Target, the nickel-type superoxide dismutase maturation protease from Actinomycetota (possibly one domain of it): MAVAIEGASMEPTYRDGDWLIVARGGSHKPDDCVVIERQERPGIYLIKRLIRIDGAKYWVEGDNKTASTDSRQWGALERNEIIGKVLFRYKKAR
Starting binder, a 93-residue minibinder: SPSLREALRAALAAAFARGADVRVRFAGEEPPLRLPLDRPPDEAQVEAALRFVREQRRRDPSRRQLVIDARGRDSGRPVEFWIIGAFSDEDLQ

Computed backbone of the complex, before any changes:
Amino acid sequence: MAVAIEGASMEPTYRDGDWLIVARGGSHKPDDCVVIERQERPGIYLIKRLIRIDGAKYWVEGDNKTASTDSRQWGALERNEIIGKVLFRYKKAR
Amino acid sequence: SPSLREALRAALAAAFARGADVRVRFAGEEPPLRLPLDRPPDEAQVEAALRFVREQRRRDPSRRQLVIDARGRDSGRPVEFWIIGAFSDEDLQ
């Protein structure tokens, strides 16, 4: 299984086929694009935007709302489900 | 769009800029291909990475997400980051 931009879920910010630099760990703040691993899907890494932090809970959504399954379906994530963050895009797919 | 070879060349160079112990794998795959680069990646190392990617894809054609990381060069401490690229079937010519 792969770290994925699921289809169009992060468009127009990131597209499938982009080459991203991702830092593992660290602190996170709203508007970071984070890499997540949900407890329900071990080994599956997804990229979402961190919308807000409410205590120890992390609410994430894809930038393309109609193409993303995210906290709107799952609820907020735990701290240990946030694996890292996107630092920048190294190369666009197009 | 860039060819797979060109994408790998760029990714290996970027990883080398971050650290010397460069590793190439598909997400969830172990063990990785390790490329301990004591100098900037040359064409032989790009070719080795390409061969690895093609072989792994031949074993499981559903694999699309490549992860390239590196460990710290001068600190003696691991520096973990991922360079993440996705391939279309055309990219794998």

The site on the target centres on strand residues Trp19, Leu20, Ile21, Val22, Ala23 and Arg24, with Val35, Ile47, Ile83, Leu87, Phe88 and Tyr90 also in strands. Loop residues complete it: Met1, Ala2, Ala4, Asp16, Gly17, Asp18, Tyr45, Lys91 and Lys92. It is therefore mostly greasy and aromatic, with acidic residues at one edge and basic ones at others. Every structure and every verdict below is a computer prediction of how good the interface looks; no experiment stands behind any of them. For the starting binder, the model does not settle on a reliable placement against the target, so its individual contacts cannot be read.

Problem: The first mutant carries Ile84Trp, in strand 4 of the binder. With the placement unsettled, no contact can be assigned to Ile84. What does a much larger aromatic side chain do here?

Solution: Predicted affinity is essentially unchanged, and the starting binder remains the running best. Trp84 has no dependable contacts either, so the model offers no explanation. Extra size and aromaticity alone bring no visible gain.

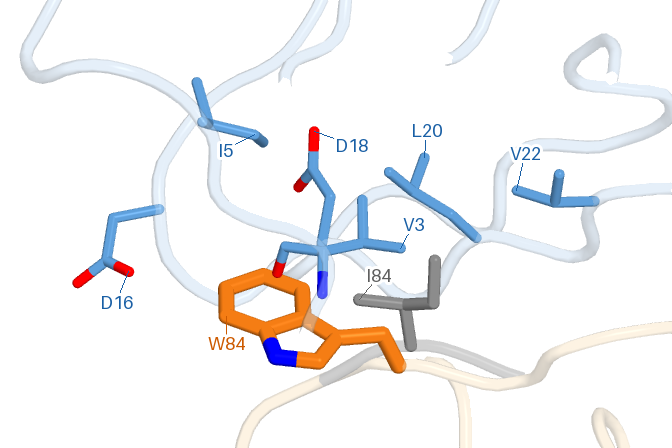
Close-up of Ile84Trp, with the old side chain in gray, the new one in orange and target residues Val3, Ile5, Asp16, Asp18, Leu20 and Val22 in blue. Dashes in these pictures mark polar contacts in a single prediction; some don't hold up in repeat predictions, and the text doesn't count them.

Problem: Glu80Lys reverses a charge in strand 4 of the binder. What Glu80 touches is again unknown. Does the site prefer a negative or a positive side chain at this position?

Solution: This mutant is expected to be a weaker binder, so Glu80 stays. The placement is still unreliable and Lys80 shows no readable contacts. The site does include basic residues such as the target's Arg24, so a positive charge may be less welcome than a negative one.

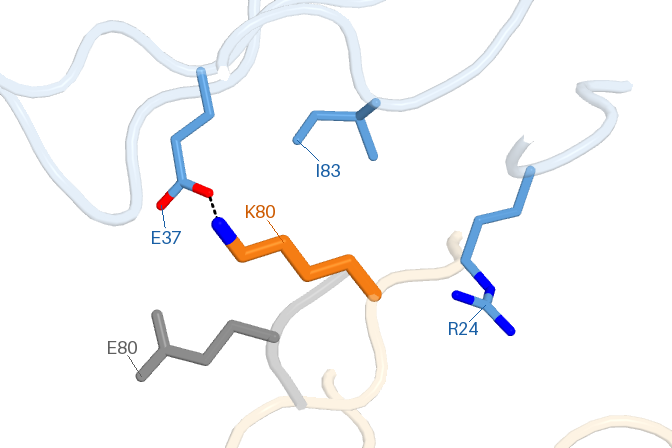
Close-up of Glu80Lys, with the old binder laid onto the new pose and target residues Arg24, Glu37 and Ile83 shown.

Problem: Gly85 sits in the binder loop just after strand 4, and its contacts cannot be read. The mutation is Gly85Pro, exchanging the most flexible residue for the most rigid. Can the loop take it?

Solution: Predicted affinity falls, and the mutation is dropped. No trustworthy contact appears for Pro85. A plausible reason is that the loop needs glycine's freedom, though the model does not show this directly.

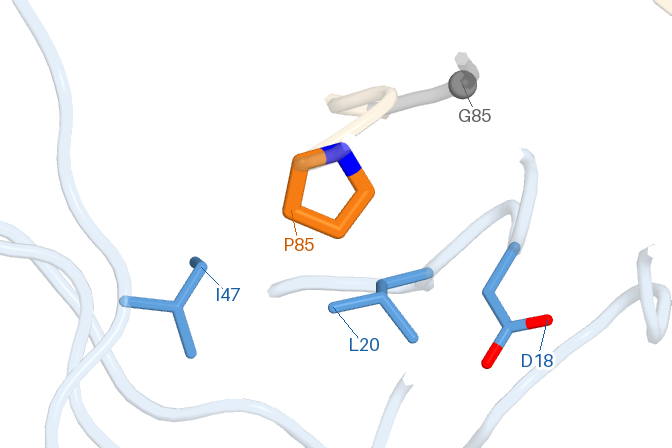
Close-up of Gly85Pro, with the old binder laid onto the new pose and target residues Asp18, Leu20 and Ile47 shown.

Problem: In helix 1 of the binder, Ala11 becomes Glu11. Nothing reliable is known about what Ala11 touches. How does a small, neutral position respond to a longer, charged side chain?

Solution: The model expects a weaker binder, and Ala11 is kept. Glu11 gains no contact that can be trusted, so the cause stays open.

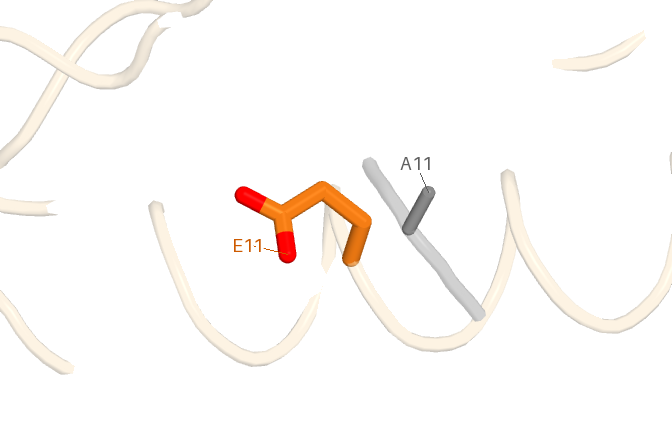
Close-up of Ala11Glu, with the old binder laid onto the new pose and no target residue close enough to be drawn.

Problem: Trp82 lies in the binder's strand 4, its partners still unresolved. Trp82Asp replaces a large aromatic side chain with a small, negatively charged one. What follows?

Solution: Relative to the running best, predicted affinity is lower, and Trp82 is retained. Asp82 has no readable contacts. Since the site is largely greasy, giving up a broad aromatic surface for a charge is a likely reason.

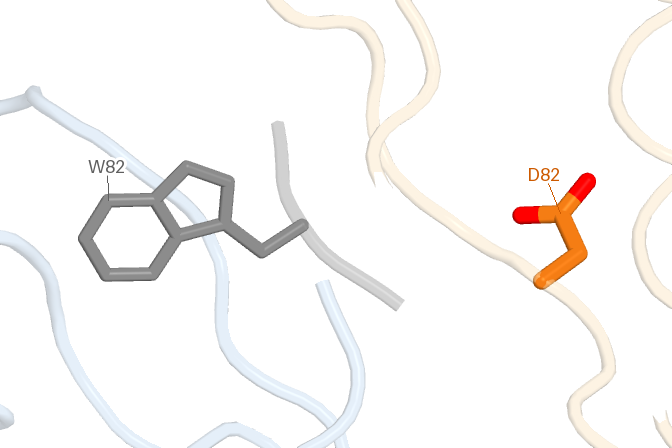
Close-up of Trp82Asp, with the old binder laid onto the new pose and no target residue close enough to be drawn.

Problem: Next door, still in strand 4, the binder's Ile83 is changed by Ile83Gln. Its contacts are also unknown. Can a polar side chain stand in for a greasy one?

Solution: Apparently not: the mutant is expected to be a weaker binder, and the running best does not change. Gln83 has no dependable contacts. Its polarity probably suits a hydrophobic site less well than isoleucine does.

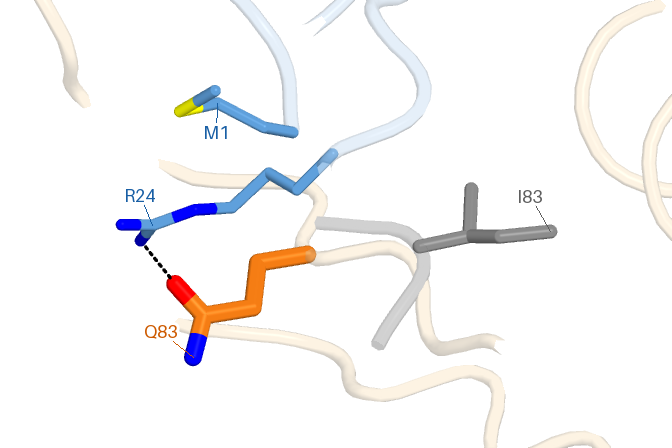
Close-up of Ile83Gln, with the old binder laid onto the new pose and target residues Met1 and Arg24 shown.

Problem: Gln65 is in strand 3 of the binder, and its contacts cannot be read. Gln65Ile makes the opposite kind of exchange, polar to greasy. Does it help or hurt?

Solution: Predicted affinity rises, and Gln65Ile becomes the running best. Ile65 now rests against the target's Val3, in a placement clear enough to read. Two greasy side chains meeting is a likely source of the gain.

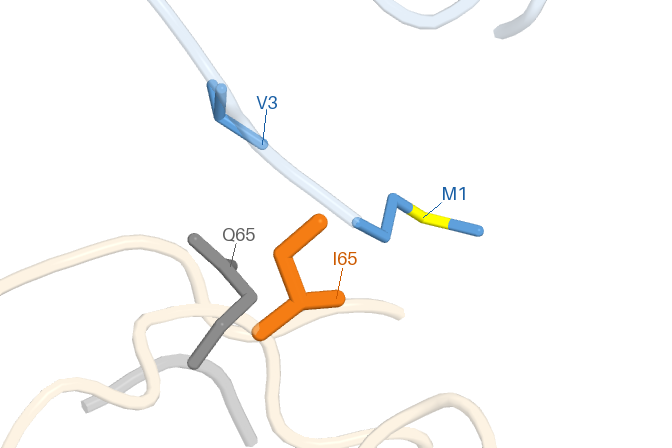
Close-up of Gln65Ile, with the old binder laid onto the new pose and target residues Met1 and Val3 shown.

Problem: In the running best, Ala7 of helix 1 lies against the target's Tyr90. Ala7Gln puts a longer, polar side chain there. Is there room for it?

Solution: This mutant is expected to be a much weaker binder, and Ala7 stays. The reliable placement disappears, leaving no contact to assign to Gln7. Alanine is small, so the added bulk and polarity beside Tyr90 may be what the interface cannot absorb.

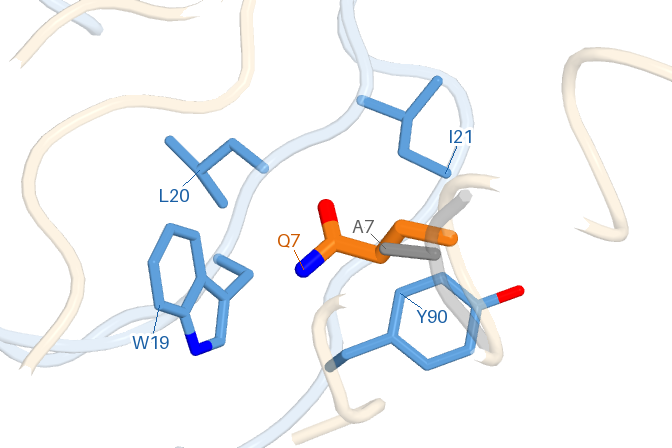
Close-up of Ala7Gln, with the mutant laid onto the earlier design's pose and target residues Trp19, Leu20, Ile21 and Tyr90 shown.

Problem: Phe81, in strand 4 of the binder, touches the target's Ala23 and Leu87. The mutation is Phe81Leu, greasy for greasy but smaller and no longer aromatic. Does the ring matter?

Solution: The prediction barely distinguishes the two, so Phe81 is kept. Leu81 still contacts Ala23 but no longer Leu87. Greasy character seems to be sufficient here, with the aromatic ring adding little.

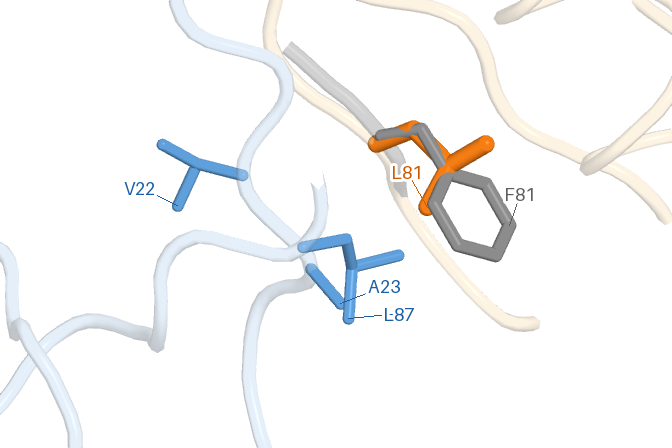
Close-up of Phe81Leu, with target residues Val22, Ala23 and Leu87 shown.

Problem: Ala86 is in the binder loop after strand 4, where it only grazes the target's Trp19. The mutation is Ala86Pro. What does a bulkier, more rigid residue do at this spot?

Solution: Higher predicted affinity is the result, and Ala86Pro joins Gln65Ile in the running best. Pro86 sits against the target's Gly17, and its backbone hydrogen-bonds to Trp19. A salt bridge between the binder's Arg64 and the target's Asp16 is lost, so the gain comes despite a cost. Proline's larger greasy surface probably contributes.

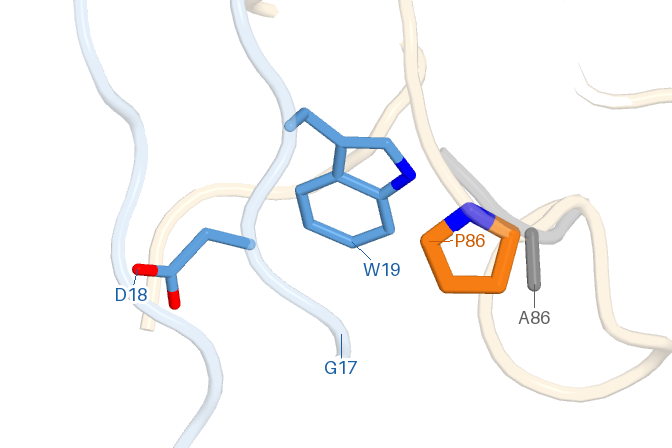
Close-up of Ala86Pro, with target residues Gly17, Asp18 and Trp19 shown.

Problem: Ser3, near the start of helix 1 of the binder, makes only slight contact with the target's Trp19. Ser3Ala removes its hydroxyl group. Is that group dispensable?

Solution: The mutant is expected to be a weaker binder, and Ser3 remains. Ala3 rests against the target's Lys91, the Arg64 to Asp16 salt bridge returns, and the binder's Trp82 touches the target's Val22. Against these gains, Pro86 loses its backbone hydrogen bond to Trp19, which may account for the drop.

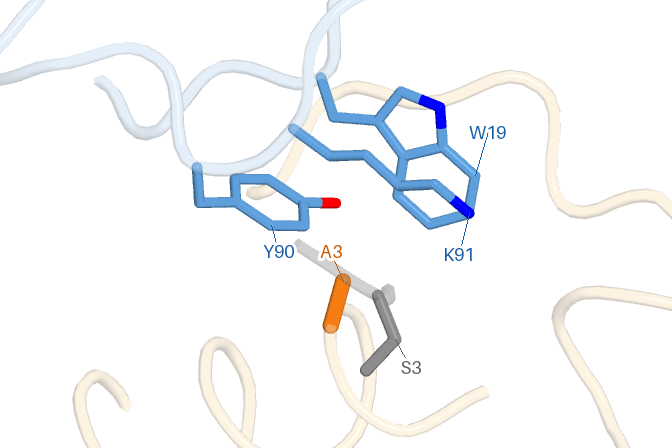
Close-up of Ser3Ala, with target residues Trp19, Tyr90 and Lys91 shown.

Problem: Two mutations arrive together in helix 1 of the binder: Ala13Asp and Ala14Leu. Neither alanine has a lasting contact with the target. What does the pair do?

Solution: Predicted affinity rises sharply, and both mutations enter the running best. Asp13 still touches nothing steadily, while Leu14 lightly reaches the target's Ile21, Leu87 and Phe88. Elsewhere, the binder's Arg64 lies against Val3 and regains its salt bridge with Asp16. Leucine's greasy bulk suits its new neighbours, but the mutations were not tested apart, so the credit cannot be divided.

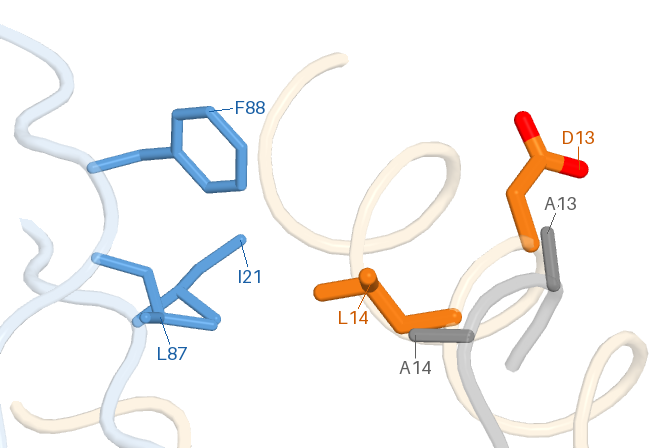
Close-up of Ala13Asp and Ala14Leu, with target residues Ile21, Leu87 and Phe88 shown.

Problem: Ile84 of strand 4 can now be read. It touches the target's Val3 and Val22, and its backbone hydrogen-bonds to that of Leu20. Ile84Leu keeps the size and greasiness and alters only the shape. Does that matter?

Solution: Here the predicted affinity is far lower, and Ile84 stays. Leu84 keeps the backbone bond and touches Leu20 and Val22, but not Val3. The binder's Phe87 gains contact with Trp19, while Ser3 loses both Trp19 and its hydrogen bond to the backbone of Lys91, and Arg64 leaves Val3. These wider losses may explain the result better than the side chain itself, whose chemistry hardly changes.

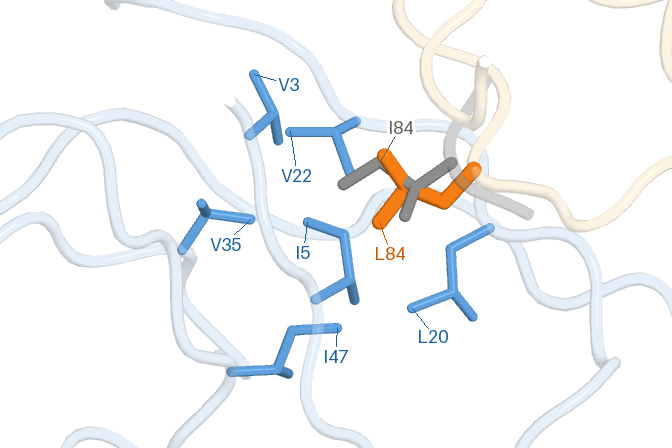
Close-up of Ile84Leu, with target residues Val3, Ile5, Leu20, Val22, Val35 and Ile47 shown.

Problem: This mutant combines Glu80Lys in strand 4 with Pro86Leu in the following loop. Glu80 lies against the target's Arg24, forming a salt bridge and a backbone-to-backbone hydrogen bond with it. Pro86 touches Gly17 and Trp19 and hydrogen-bonds to Trp19 through its backbone. What happens when both change?

Solution: It is expected to be a much weaker binder, and neither mutation is kept. The reliable placement is lost, and with it any readable contact for Lys80 or Leu86. Lysine would set a positive charge against Arg24, a likely part of the harm, but the share due to Leu86 cannot be separated.

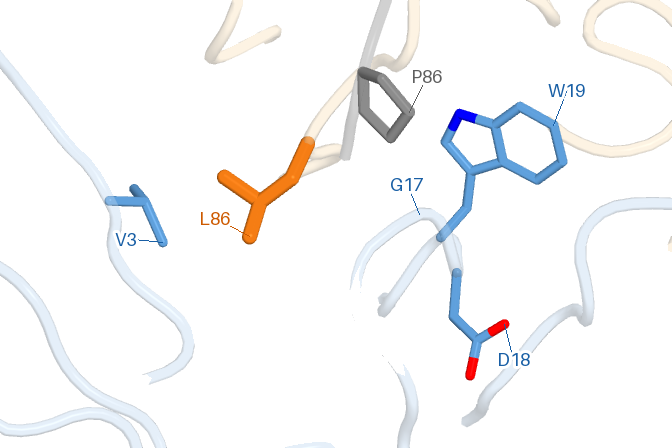
Close-up of Pro86Leu, with the mutant laid onto the earlier design's pose and target residues Val3, Gly17, Asp18 and Trp19 shown.

Problem: Pro2 stands at the start of helix 1 of the binder and has no steady contact with the target. Pro2Ser makes it polar and less rigid. Can a residue that touches nothing still matter?

Solution: Predicted affinity drops steeply, so Pro2 is kept. Ser2 touches nothing steadily either, but its surroundings shift. Ser3 trades Trp19 and its hydrogen bond to the backbone of Lys91 for simple contact with Lys91, and Glu6 leaves Tyr90. New contacts from the binder's Ile83 to Tyr90 and Phe87 to Trp19 do not make up for this. Perhaps proline's rigidity helps hold the helix start in place.

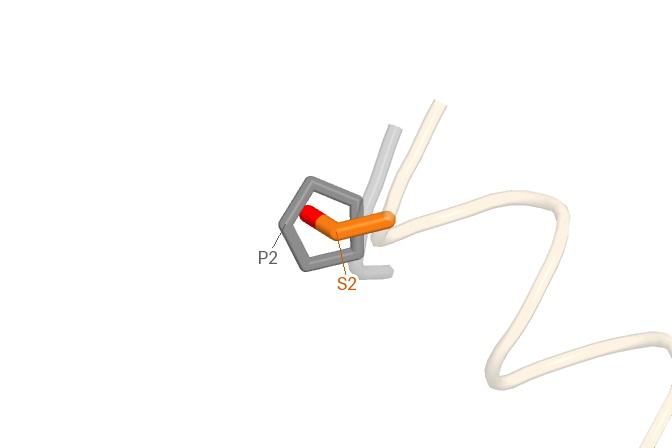
Close-up of Pro2Ser, with the old binder laid onto the new pose and no target residue close enough to be drawn.

Problem: Ser3Ala returns, now in a running best where Ser3 lies against Trp19 and its side chain hydrogen-bonds to the backbone of Lys91. Does the mutation fare differently in this setting?

Solution: The mutant is expected to be a far weaker binder, and Ser3 stays. Ala3 touches Lys91 but cannot replace the side-chain hydrogen bond, a probable reason for the fall. Other contacts go too: Arg64 with Val3, Pro86's backbone bond to Trp19, and the salt bridge between the binder's Asp91 and the target's Lys92. Phe87 gains Trp19.

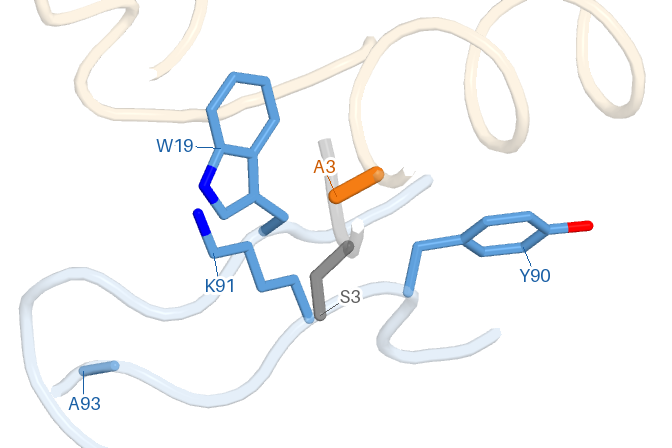
Close-up of Ser3Ala in the later design, with target residues Trp19, Tyr90, Lys91 and Ala93 shown.

Problem: Trp82 in strand 4 now has clear partners: it lies against the target's Arg24, Tyr45 and Ile83, and pairs with Val22 through a backbone-to-backbone hydrogen bond. Trp82Glu offers a longer acid than the aspartate tried earlier. Is the extra length enough?

Solution: No; predicted affinity is much lower, and Trp82 is retained. The placement becomes unreliable, with no contact left to read for Glu82. Neither acid offers the broad aromatic surface that tryptophan lays across these three residues, which likely explains why both fail to match it.

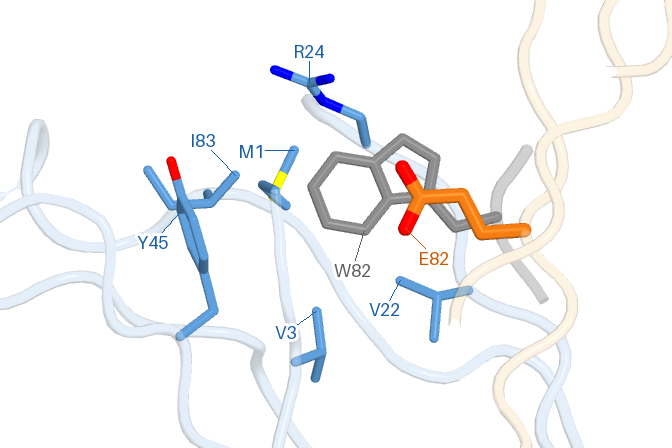
Close-up of Trp82Glu, with target residues Met1, Val3, Val22, Arg24, Tyr45 and Ile83 shown.

Problem: Ala27, in a binder loop, touches the target's Met1. Ala27Leu extends the greasy side chain. Does the added reach pay off?

Solution: It is expected to be a stronger binder, and the mutation is carried into the running best. Leu27 lies against Tyr45 instead of Met1, while the binder's Arg64 loses its contact with Val3. Leucine's larger greasy surface against an aromatic ring is a reasonable explanation.

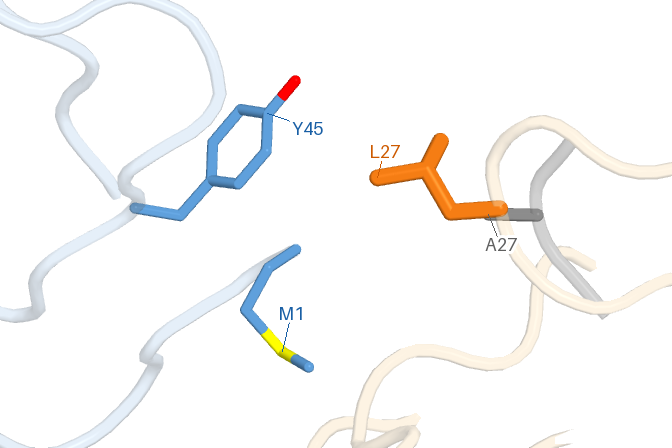
Close-up of Ala27Leu, with target residues Met1 and Tyr45 shown.

Problem: Which design is the overall best, and what does it carry?

Solution: It is the last running best, with Gln65Ile, Ala86Pro, Ala13Asp, Ala14Leu and Ala27Leu. It is predicted to bind far more strongly than the starting binder, and its modelled placement is now clear.

Final binder: SPSLREALRAALDLAFARGADVRVRFLGEEPPLRLPLDRPPDEAQVEAALRFVREQRRRDPSRRILVIDARGRDSGRPVEFWIIGPFSDEDLQ

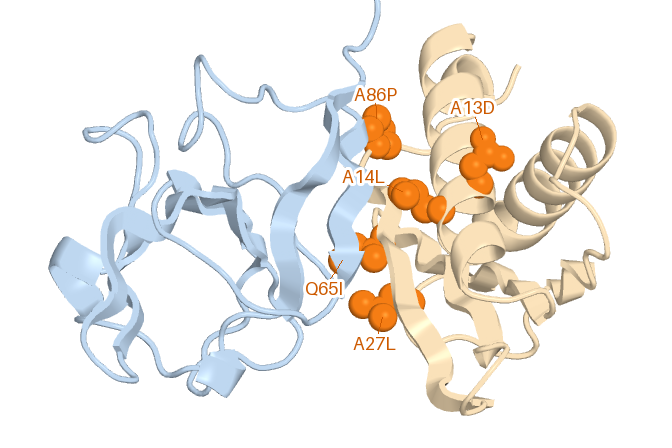
The whole final complex, with the target in pale blue, the binder in pale orange and the side chains that differ from the start as orange spheres.

Problem: What does this target want from a binder?

Solution: The predictions favor a greasy strand 4 with an acid at its start. Glu80 pairs with the target's Arg24, and lysine there does worse alone and also alongside Pro86Leu. Position 81 needs a greasy side chain, phenylalanine or leucine. Position 82 wants tryptophan, not an acid. Position 83 prefers isoleucine to glutamine, and position 84 favors isoleucine over leucine, while tryptophan's neutral result came before the placement was clear.

Around that strand, Ile65 and Leu27 supply greasy contacts, both reaching Tyr45 in the final model. Pro86 suits the loop beside Gly17 and Trp19 better than alanine; leucine was tried only together with Glu80Lys, so its own effect is unknown. Gly85 is best left flexible.

On helix 1, position 3 calls for serine, whose side chain hydrogen-bonds to the backbone of Lys91, and position 7 for something as small as alanine beside Tyr90. Leu14 reaches Phe88, though its benefit cannot be separated from that of Asp13. Pro2 and Ala11 are also better left alone, for reasons the contacts do not fully show. Above all, the predictions advise against polar or charged replacements at the greasy positions, and against reversing the charge that faces Arg24.